# A Minibinder at a Site Rich in Arginine and Tryptophan

The target is a CENP-V/GFA domain-containing protein from Hyphomicrobiales, and the site chosen on it asks for two kinds of chemistry at once. Several arginines put positive charge at the surface, which calls for acidic partners. Between them lie tryptophans, a phenylalanine, cysteines and a run of prolines, which offer greasy and aromatic surface. A binder has to satisfy the charges without giving up the hydrophobic cover.

The binder is a small helical protein of 93 residues. Every structure and every ranking below is a computed prediction, and no experiment stands behind any of them.

Target sequence: MAEQVHRGRCACGAVTYEVAGPLRPVSICHCDTCRRQAGHQLAATNAALAALTIQGEDNLAEWQATPDAVRRFCRNCGSPLFWQRVGGSTVAIMAGSLDRPTGLSVSHHIFVAEKGDYYEIADGLPQHPHWPPR

Starting binder sequence: GKEKLKEKLEKRLKKRLKKYLKNLEKAAKNYREARKKGKSKKEIRRAKRRMERAENKFYKFLYEVSKYIKDKEFMFMMMQMFEEIMAEYERND

Predicted starting complex, target first:
């Protein structure tokens, strides 16, 4: 049985990657940091870090806003790509960096209380003002 | 001022979240060890219930405090650590 491989890249192509195995449904974060870094809202899936292979890693820049987590983006074109906990075993992958078709769908919105004020969310999906309930 | 009070509250809530997570990790480890050692079905079930209670306490607290935590990187970190613990618990080694 062949394991599905997803591929992606930054806008300029200086960074490419493959990720093996299943990806989670996309969540959309509207918190202040995500909105500013991604330019509107941040859409991410999640995968095992060990399943991710990156080419052009020299072209990744990092922003470590706290000691515990890092955001990685292409230093050439600015595309945000990954969020990773330091020492963790999973990685969040920016859904917009994946090559189509992705086979993924958005499941919900989080931290909507901090959403940009210039649009309405009209997709009918669950909206949580902060972290979702169980 | 009020900003210093909010920062002090946030630090306390983060510390409490870390404590709940440590309790869950310990309970999950105990459950996995009970399965690996081949303990009785009753003992394994008891360890599972303890882990599930710790899981619910952590998540309930995380949900309740999320409106008070400005440091979203911390929130994402807590959730990723939680998911890693739970995935380990569900594996049949």
């Amino acid at each position: 049985m062949a394991e599905q491989v997803h591929r992606g890249r930054c806008a300029c192509g200086a960074v490419t990657y493959e990720v093996a195995g299943p990806l989670r449904p996309v969540s959309i974060c509207h918190c202040d940091t995500c909105r500013r870094q991604a330019g509107h809202q941040l859409a991410a899936t999640n995968a095992a870090l060990a399943a991710l292979t990156i080419q052009g890693e020299d072209n990744l820049a990092e922003w470590q806003a706290t000691p515990d987590a890092v955001r990685r983006f292409c230093r050439n074109c600015g595309s945000p790509l990954f969020w990773q906990r330091v020492g963790g075993s999973t990685v969040a992958i920016m859904a917009g960096s994946l090559d189509r078709p992705t086979g993924l769908s958005v499941s919900h919105h989080i931290f909507v209380a901090e959403k940009g004020d210039y649009y309405e969310i009209a997709d009918g999906l669950p909206q949580h003002p902060h972290w979702p309930p169980r | 001022g009020k900003e210093k009070l909010k920062e002090k509250l946030e630090k306390r809530l983060k510390k409490r979240l870390k404590k709940y997570l440590k309790n869950l990790e310990k309970a999950a480890k105990n459950y996995r060890e009970a399965r690996k050692k081949g303990k009785s079905k009753k003992e394994i079930r008891r360890a599972k219930r303890r882990m599930e209670r710790a899981e619910n306490k952590f998540y309930k607290f995380l949900y309740e405090v999320s409106k008070y935590i400005k440091d979203k990187e911390f929130m994402f970190m807590m959730m990723q650590m939680f998911e890693e613990i739970m995935a380990e618990y569900e594996r049949n080694d």

The starting design meets the target with helices 2 and 3. On helix 2, the binder's E55 forms a salt bridge with the target's R134, while Y59, L62, Y63 and S66 cover target W131, P132 and P133. On helix 3, binder K72 pairs with target E114, E73 with R71, E83 with R24 and E84 with R85. Binder F76 sits among them against target C29, C34, W83 and W131. This design is the first incumbent, and each new design is compared with the incumbent of the moment.

## 1. K42R + A87N

The first design joins two swaps, K42R on helix 2 and A87N on helix 3. It ranks level with the incumbent, which stays. Neither position has a steady contact with the target before or after. K42R keeps the positive charge, and A87N puts a small polar side chain where a methyl group was. With nothing of the target in reach, a flat result is what one would expect.

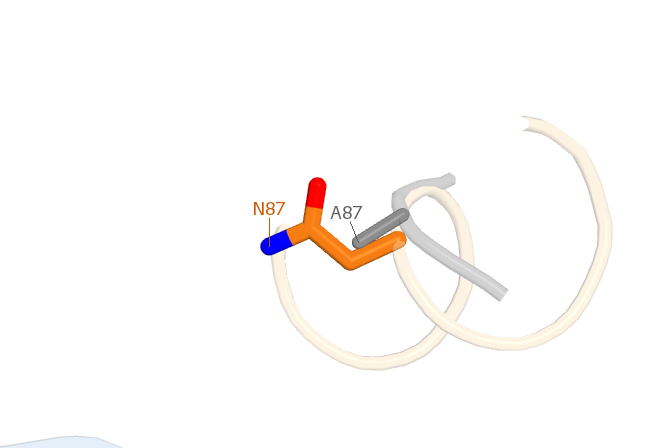
Close-up of A87N, with the old side chain gray and the new one orange; no target residue, which would be blue, is close enough to be drawn. Only one of the repeated predictions is pictured each time, with dashes for its possible hydrogen bonds; some don't hold up in repeat predictions, and the text doesn't count them.

## 2. L62M + Y63S

Two neighbors on helix 2 change together here: L62M and Y63S. The design ranks lower, and the incumbent stays. M62 still packs on target W131, as L62 did. Y63 had lain against target P132 and P133; S63 keeps only P133 and adds a hydrogen bond to the backbone of W131. Nearby, binder Y59 loses its hydrogen bonds to W131 and to the backbone of P132. The loss of a large aromatic side chain beside the prolines may be the cost, but the pair doesn't separate the two swaps.

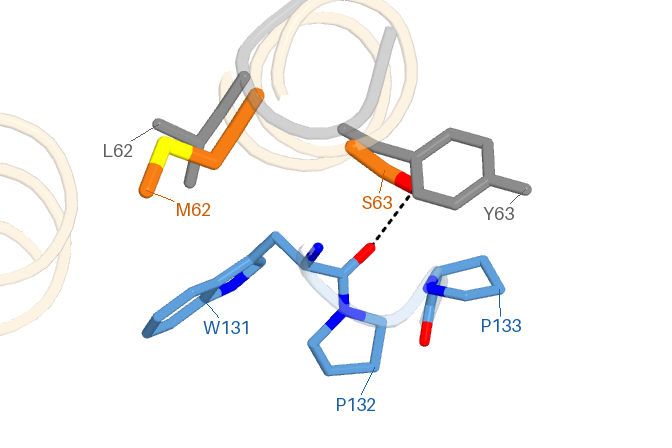
Close-up of L62M and Y63S with target residues W131, P132 and P133.

## 3. Y59M

Y59M replaces a tyrosine in the middle of helix 2's contact face with methionine. It ranks far lower, so the incumbent stays. Y59 packs on target W131, P133 and R134, and hydrogen-bonds to W131 and to the backbone of P132. For M59 the prediction settles on no reliable placement, so there are no new contacts to read. Methionine can offer greasy bulk but not the hydroxyl's hydrogen bonds, which probably matters here.

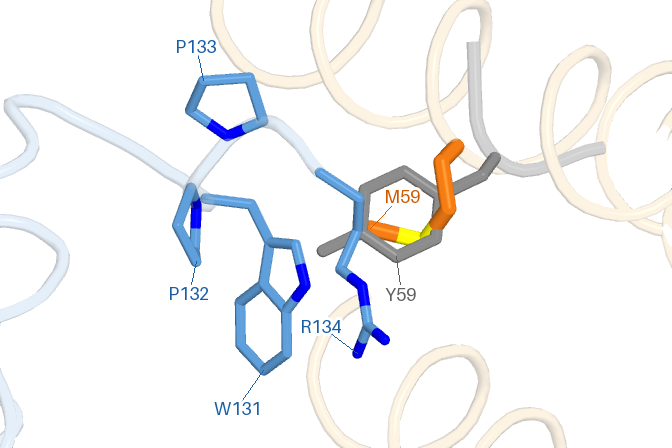
Close-up of Y59M with target residues W131, P132, P133 and R134.

## 4. E84D

On helix 3, E84D shortens an acidic side chain by one carbon and keeps its charge. The design ranks far lower and is set aside. E84 forms a salt bridge with target R85, packs on G88 and S89, and hydrogen-bonds to S89 through both its side chain and its backbone. With D84 the model no longer commits to a binding arrangement. Since the charge is unchanged, the shorter reach is the likely problem.

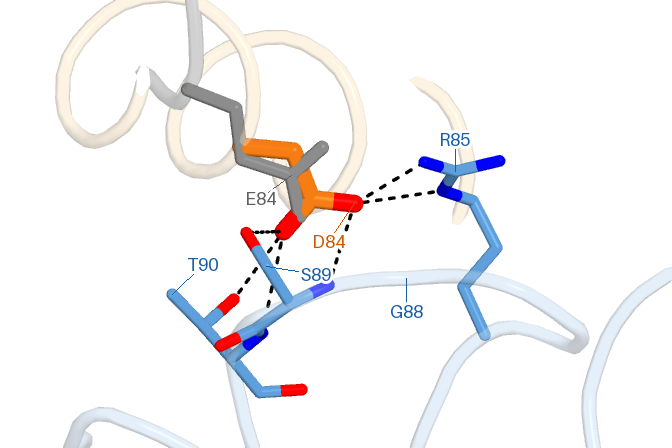
Close-up of E84D with target residues R85, G88, S89 and T90.

## 5. A87N

A87N returns, this time without K42R. It ranks level with the incumbent, which remains in place. Residue 87, on helix 3, has no steady target contact as alanine or as asparagine. The flat result agrees with the earlier pair: this position appears to lie outside the working interface, so its side chain has little to gain or lose.

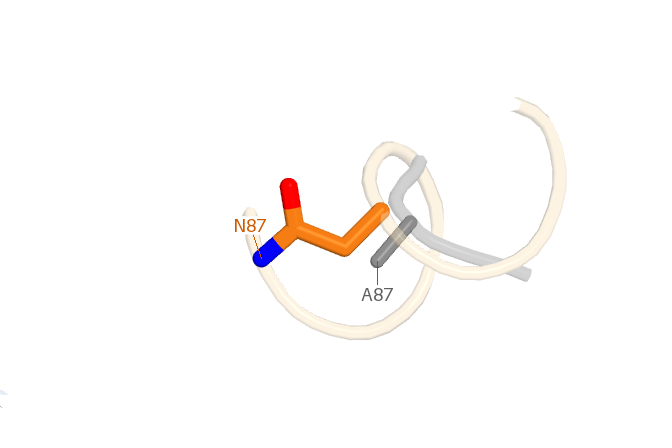
Close-up of A87N, with no target residue close enough to be drawn.

## 6. N56D

N56D turns a neutral amide on helix 2 into an acid, next to E55. This design ranks higher and becomes the new incumbent, so D56 is carried forward. The direct contact hardly changes, since residue 56 only grazes target R134 before and after. Binder S66 also gains packing on target F111. A negative charge near an arginine is a plausible source of the predicted gain, even without a firm salt bridge in this model.

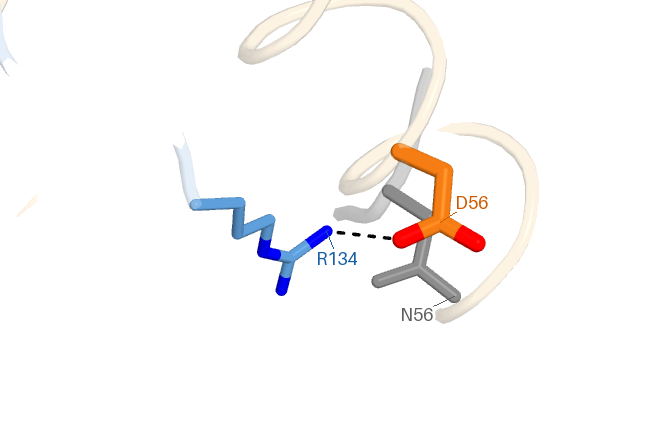
Close-up of N56D with target residue R134.

## 7. F76H

F76H trades a phenylalanine on helix 3 for the smaller, more polar histidine. It ranks lower, and the incumbent with D56 stays. F76 packs on target C29, C31, C34, W83, F111 and W131, while H76 keeps only C29 and W83. Some neighbors pick up contacts, with binder M75 reaching F111 and E84 reaching T90, but they don't make up the difference. A pocket lined with cysteines and aromatic rings likely favors the greasier ring.

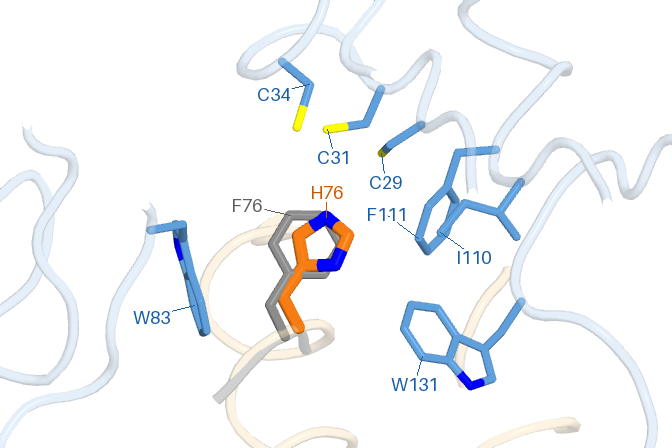
Close-up of F76H with target residues C29, C31, C34, W83, I110, F111 and W131.

## 8. M77V

Next to F76 on helix 3, M77V replaces a long, flexible side chain with a compact, branched one. The design ranks higher and takes over as incumbent, now carrying D56 and V77. M77 packs on target D68 and R85; V77 keeps both and adds W83. Binder E73 gains packing on A69, while F76 loses C31 and E84 loses G88. The added hydrophobic contact with W83 may account for the predicted improvement.

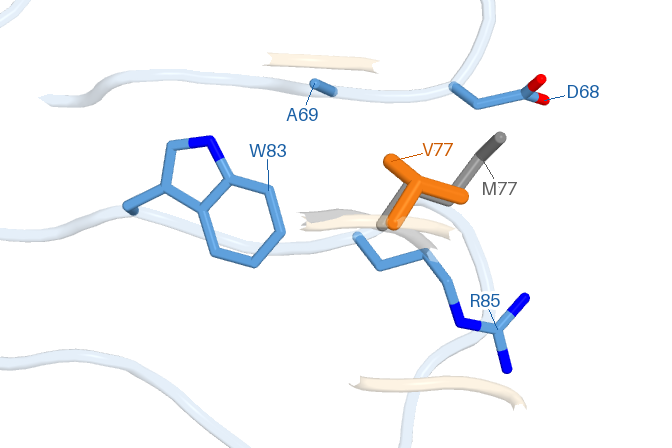
Close-up of M77V with target residues D68, A69, W83 and R85.

## 9. E55K + L62V

This design pairs E55K with L62V, both on helix 2. It ranks lower, leaving the incumbent unchanged. E55 had a salt bridge with target R134; K55 still packs there, but now sets positive charge against positive charge. V62 goes on packing against W131. Binder Y59 loses its packing on W131 and P133 and its hydrogen bond to the backbone of P132. The reversed charge is a likely contributor, though L62V came with it and can't be cleared.

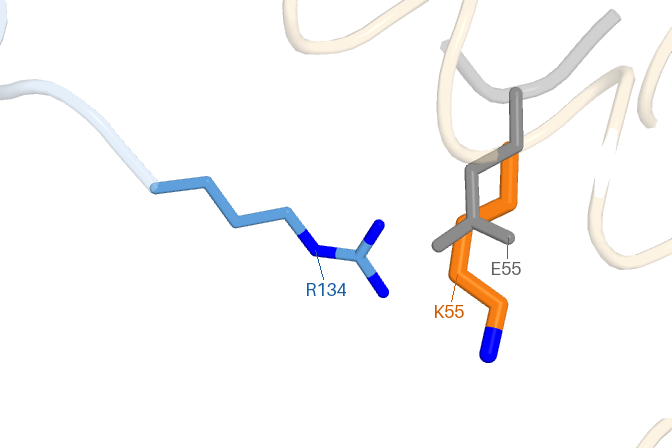
Close-up of E55K with target residue R134.

## 10. Q80T

Q80T shortens a polar side chain on helix 3. It ranks level with the incumbent, which stays. Q80 hydrogen-bonds to target T90; T80 gives that up and packs on R85 instead. One modest contact is exchanged for another, which may be why the prediction hardly moves.

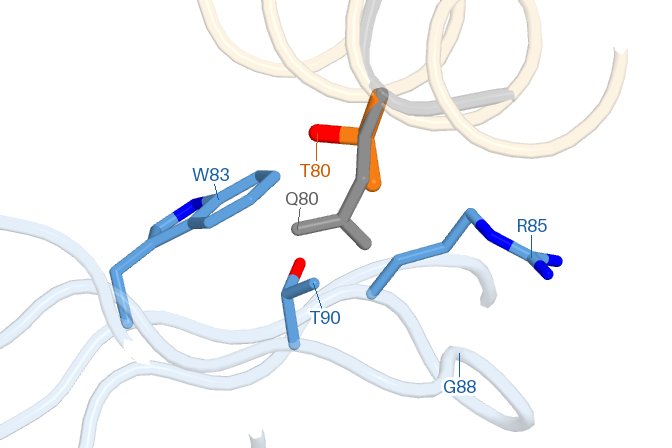
Close-up of Q80T with target residues W83, R85, G88 and T90.

## 11. D71H + K72H

Two histidines go in side by side: D71H in the loop before helix 3, and K72H at the start of that helix. The design ranks lower, and the incumbent stays. D71 only grazes target T66, and H71 has no steady contact at all. K72 packs on target C31 and F111 and forms a salt bridge with E114; H72 keeps the packing but holds E114 by a hydrogen bond. Histidine is a less dependable positive charge than lysine, which may weaken that pairing, although the two swaps are not separated.

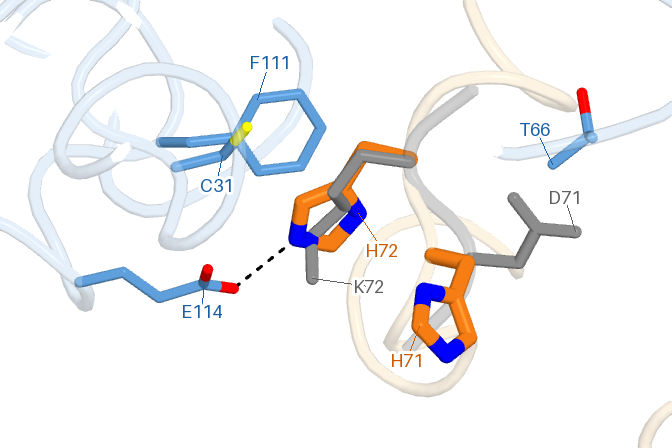
Close-up of D71H and K72H with target residues C31, T66, F111 and E114.

## 12. L62M

L62M now appears without a companion. It ranks level with the incumbent, so nothing changes. Both leucine and methionine pack on target W131, and they are similar in size and greasiness. Around them, binder Y63 loses W131 and S66 loses F111, while F76 gains C31. In the earlier pair with Y63S, then, L62M seems less likely to have been the costly half, though that pair was built on a different incumbent.

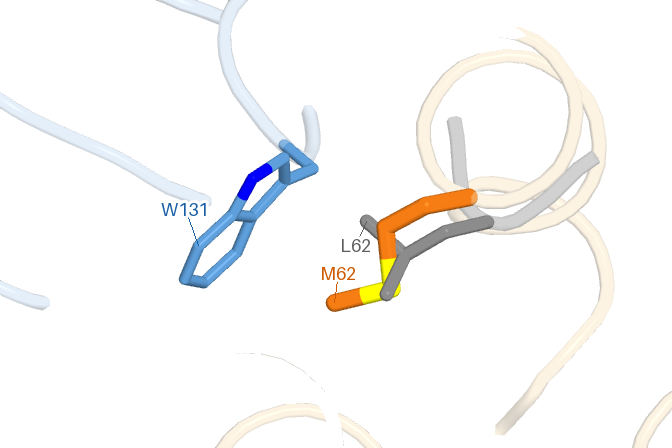
Close-up of L62M with target residue W131.

## 13. E84F

E84F puts a large, uncharged ring where helix 3 has its glutamate. The design ranks far lower, and the incumbent holds. E84 had a salt bridge with target R85 and a hydrogen bond to the backbone of S89. With F84, the prediction gives no dependable pose. Phenylalanine can supply neither the charge nor the hydrogen bond, a likely reason for the collapse.

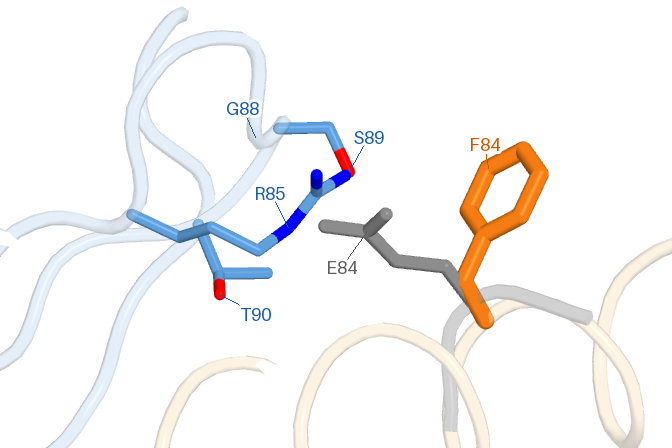
Close-up of E84F, the variant laid onto the earlier design's pose, with target residues R85, G88, S89 and T90.

## 14. K67T

K67T sits near the end of helix 2 and exchanges a long charged side chain for a short polar one. It ranks lower, so the incumbent stays. Residue 67 packs on target H130 as lysine and as threonine alike. Elsewhere, binder Y63 loses W131, S66 loses F111 and E73 loses A65. The direct contact doesn't explain the drop, and the scattered losses only hint at a small shift in the predicted fit.

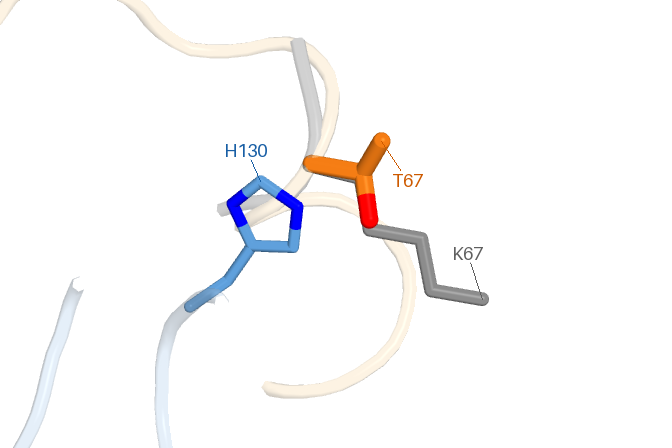
Close-up of K67T with target residue H130.

## 15. E55D + E73K

One swap falls on each contact helix: E55D on helix 2 shortens an acid, and E73K on helix 3 reverses a charge. Together they rank far lower, and the incumbent remains. E55 had its salt bridge with target R134. E73 paired with R71, hydrogen-bonded to W83 and packed on A65, T66 and A69. Neither new residue is placed with any confidence. A lysine facing R71 would be expected to repel it, but the data can't assign the loss to one swap.

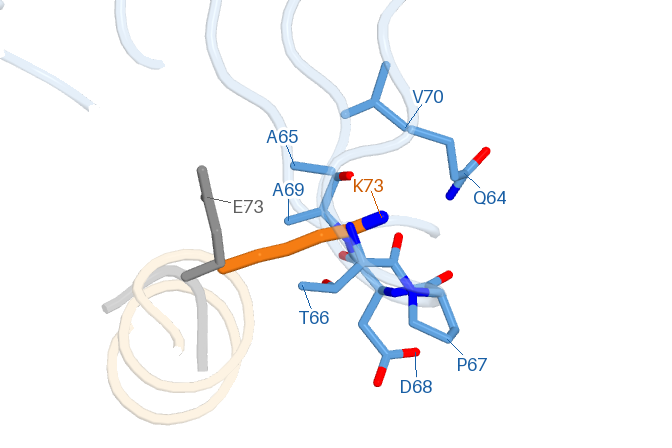
Close-up of E73K, the variant laid onto the earlier design's pose, with target residues Q64, A65, T66, P67, D68, A69 and V70.

## 16. Y63M

Y63M, on helix 2, keeps a sizable greasy side chain but removes the ring and its hydroxyl. It ranks lower, and the incumbent stays. Y63 packs on target W131, P132 and P133; M63 keeps the two prolines and loses W131. Binder E73 also loses packing on A65 and A69. An aromatic ring often suits proline better than a flexible chain does, which may explain the drop.

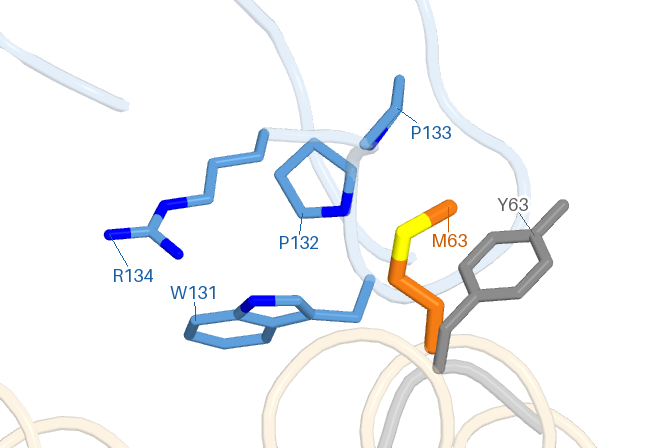
Close-up of Y63M with target residues W131, P132, P133 and R134.

## 17. K72L

K72L removes the positive charge at the start of helix 3 and leaves a greasy side chain. The design ranks lower and isn't adopted. L72 still packs on target C31 and F111, as K72 did, but the salt bridge with E114 is gone. Among the neighbors, F76 exchanges C34 for C31, and E84 regains G88. Because the packing survives, the missing charge is the likeliest cost.

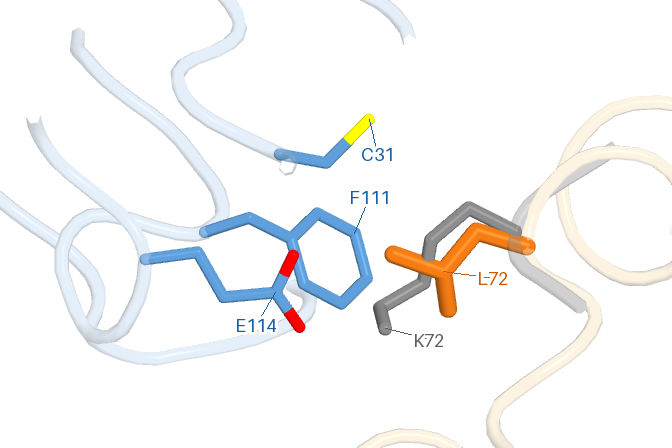
Close-up of K72L with target residues C31, F111 and E114.

## 18. K67P + M79N

The pair here is K67P, near the end of helix 2, and M79N on helix 3. It ranks higher and becomes the incumbent, with both swaps carried forward. P67 packs on target H130 as K67 did, and N79 packs on W131 as M79 did. The visible change is next door, where binder M75 gains packing on F111 and W131, while Y63 loses W131 and S66 loses F111. M75's added greasy contact may help, but the contacts don't show which swap matters.

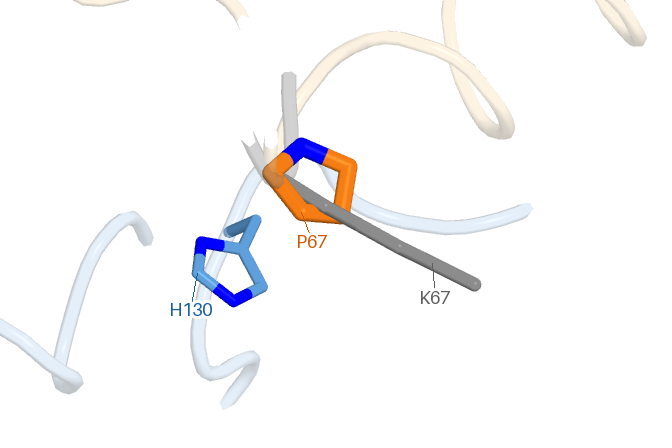
Close-up of K67P with target residue H130.

## The best design and what this target wants

The last incumbent is the best design overall. It carries N56D, K67P, M77V and M79N, and it is predicted to rank far higher than the start.

Final binder sequence: GKEKLKEKLEKRLKKRLKKYLKNLEKAAKNYREARKKGKSKKEIRRAKRRMERAEDKFYKFLYEVSPYIKDKEFMFVMNQMFEEIMAEYERND

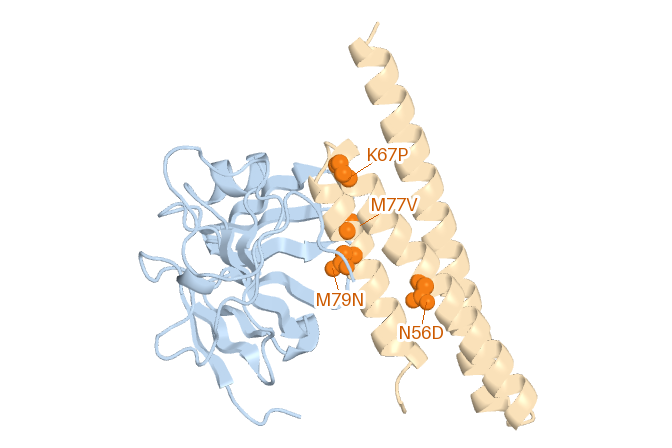
The whole final complex, with the target pale blue, the binder pale orange, and the side chains that differ from the start shown as orange spheres.

The predictions favor acids on the binder wherever the target shows arginine. E84 is the strictest case: it needs both charge and length, since aspartate and phenylalanine each rank far lower. D56 helps near target R134, and in the final model it forms a salt bridge there. E55 and E73 also pair with arginines, and designs that change them rank lower, but always with a second swap present, so their separate importance is inferred. The charge runs the other way at position 72, where lysine faces target E114 and both leucine and, in a pair, histidine rank lower.

The aromatic and proline surface calls for tyrosine at 59 and 63 and phenylalanine at 76. Methionine at 59 costs far more than methionine at 63. Position 62 needs greasy bulk against target W131, and leucine and methionine serve equally well; valine was seen only beside a charge reversal. At 77, compact valine is preferred to methionine.

Some positions are forgiving. Q80 accepts threonine, and A87 accepts asparagine with no predicted effect. Position 67 stays puzzling, because threonine ranks lower while proline, paired with M79N, ranks higher, and all of them touch target H130. Proline is usually risky within a helix, so that result shouldn't be stretched to other positions.

What to avoid, on these predictions, is positive charge facing the target's arginines, a shortened acid at 84, and the loss of aromatic rings over the tryptophan and prolines.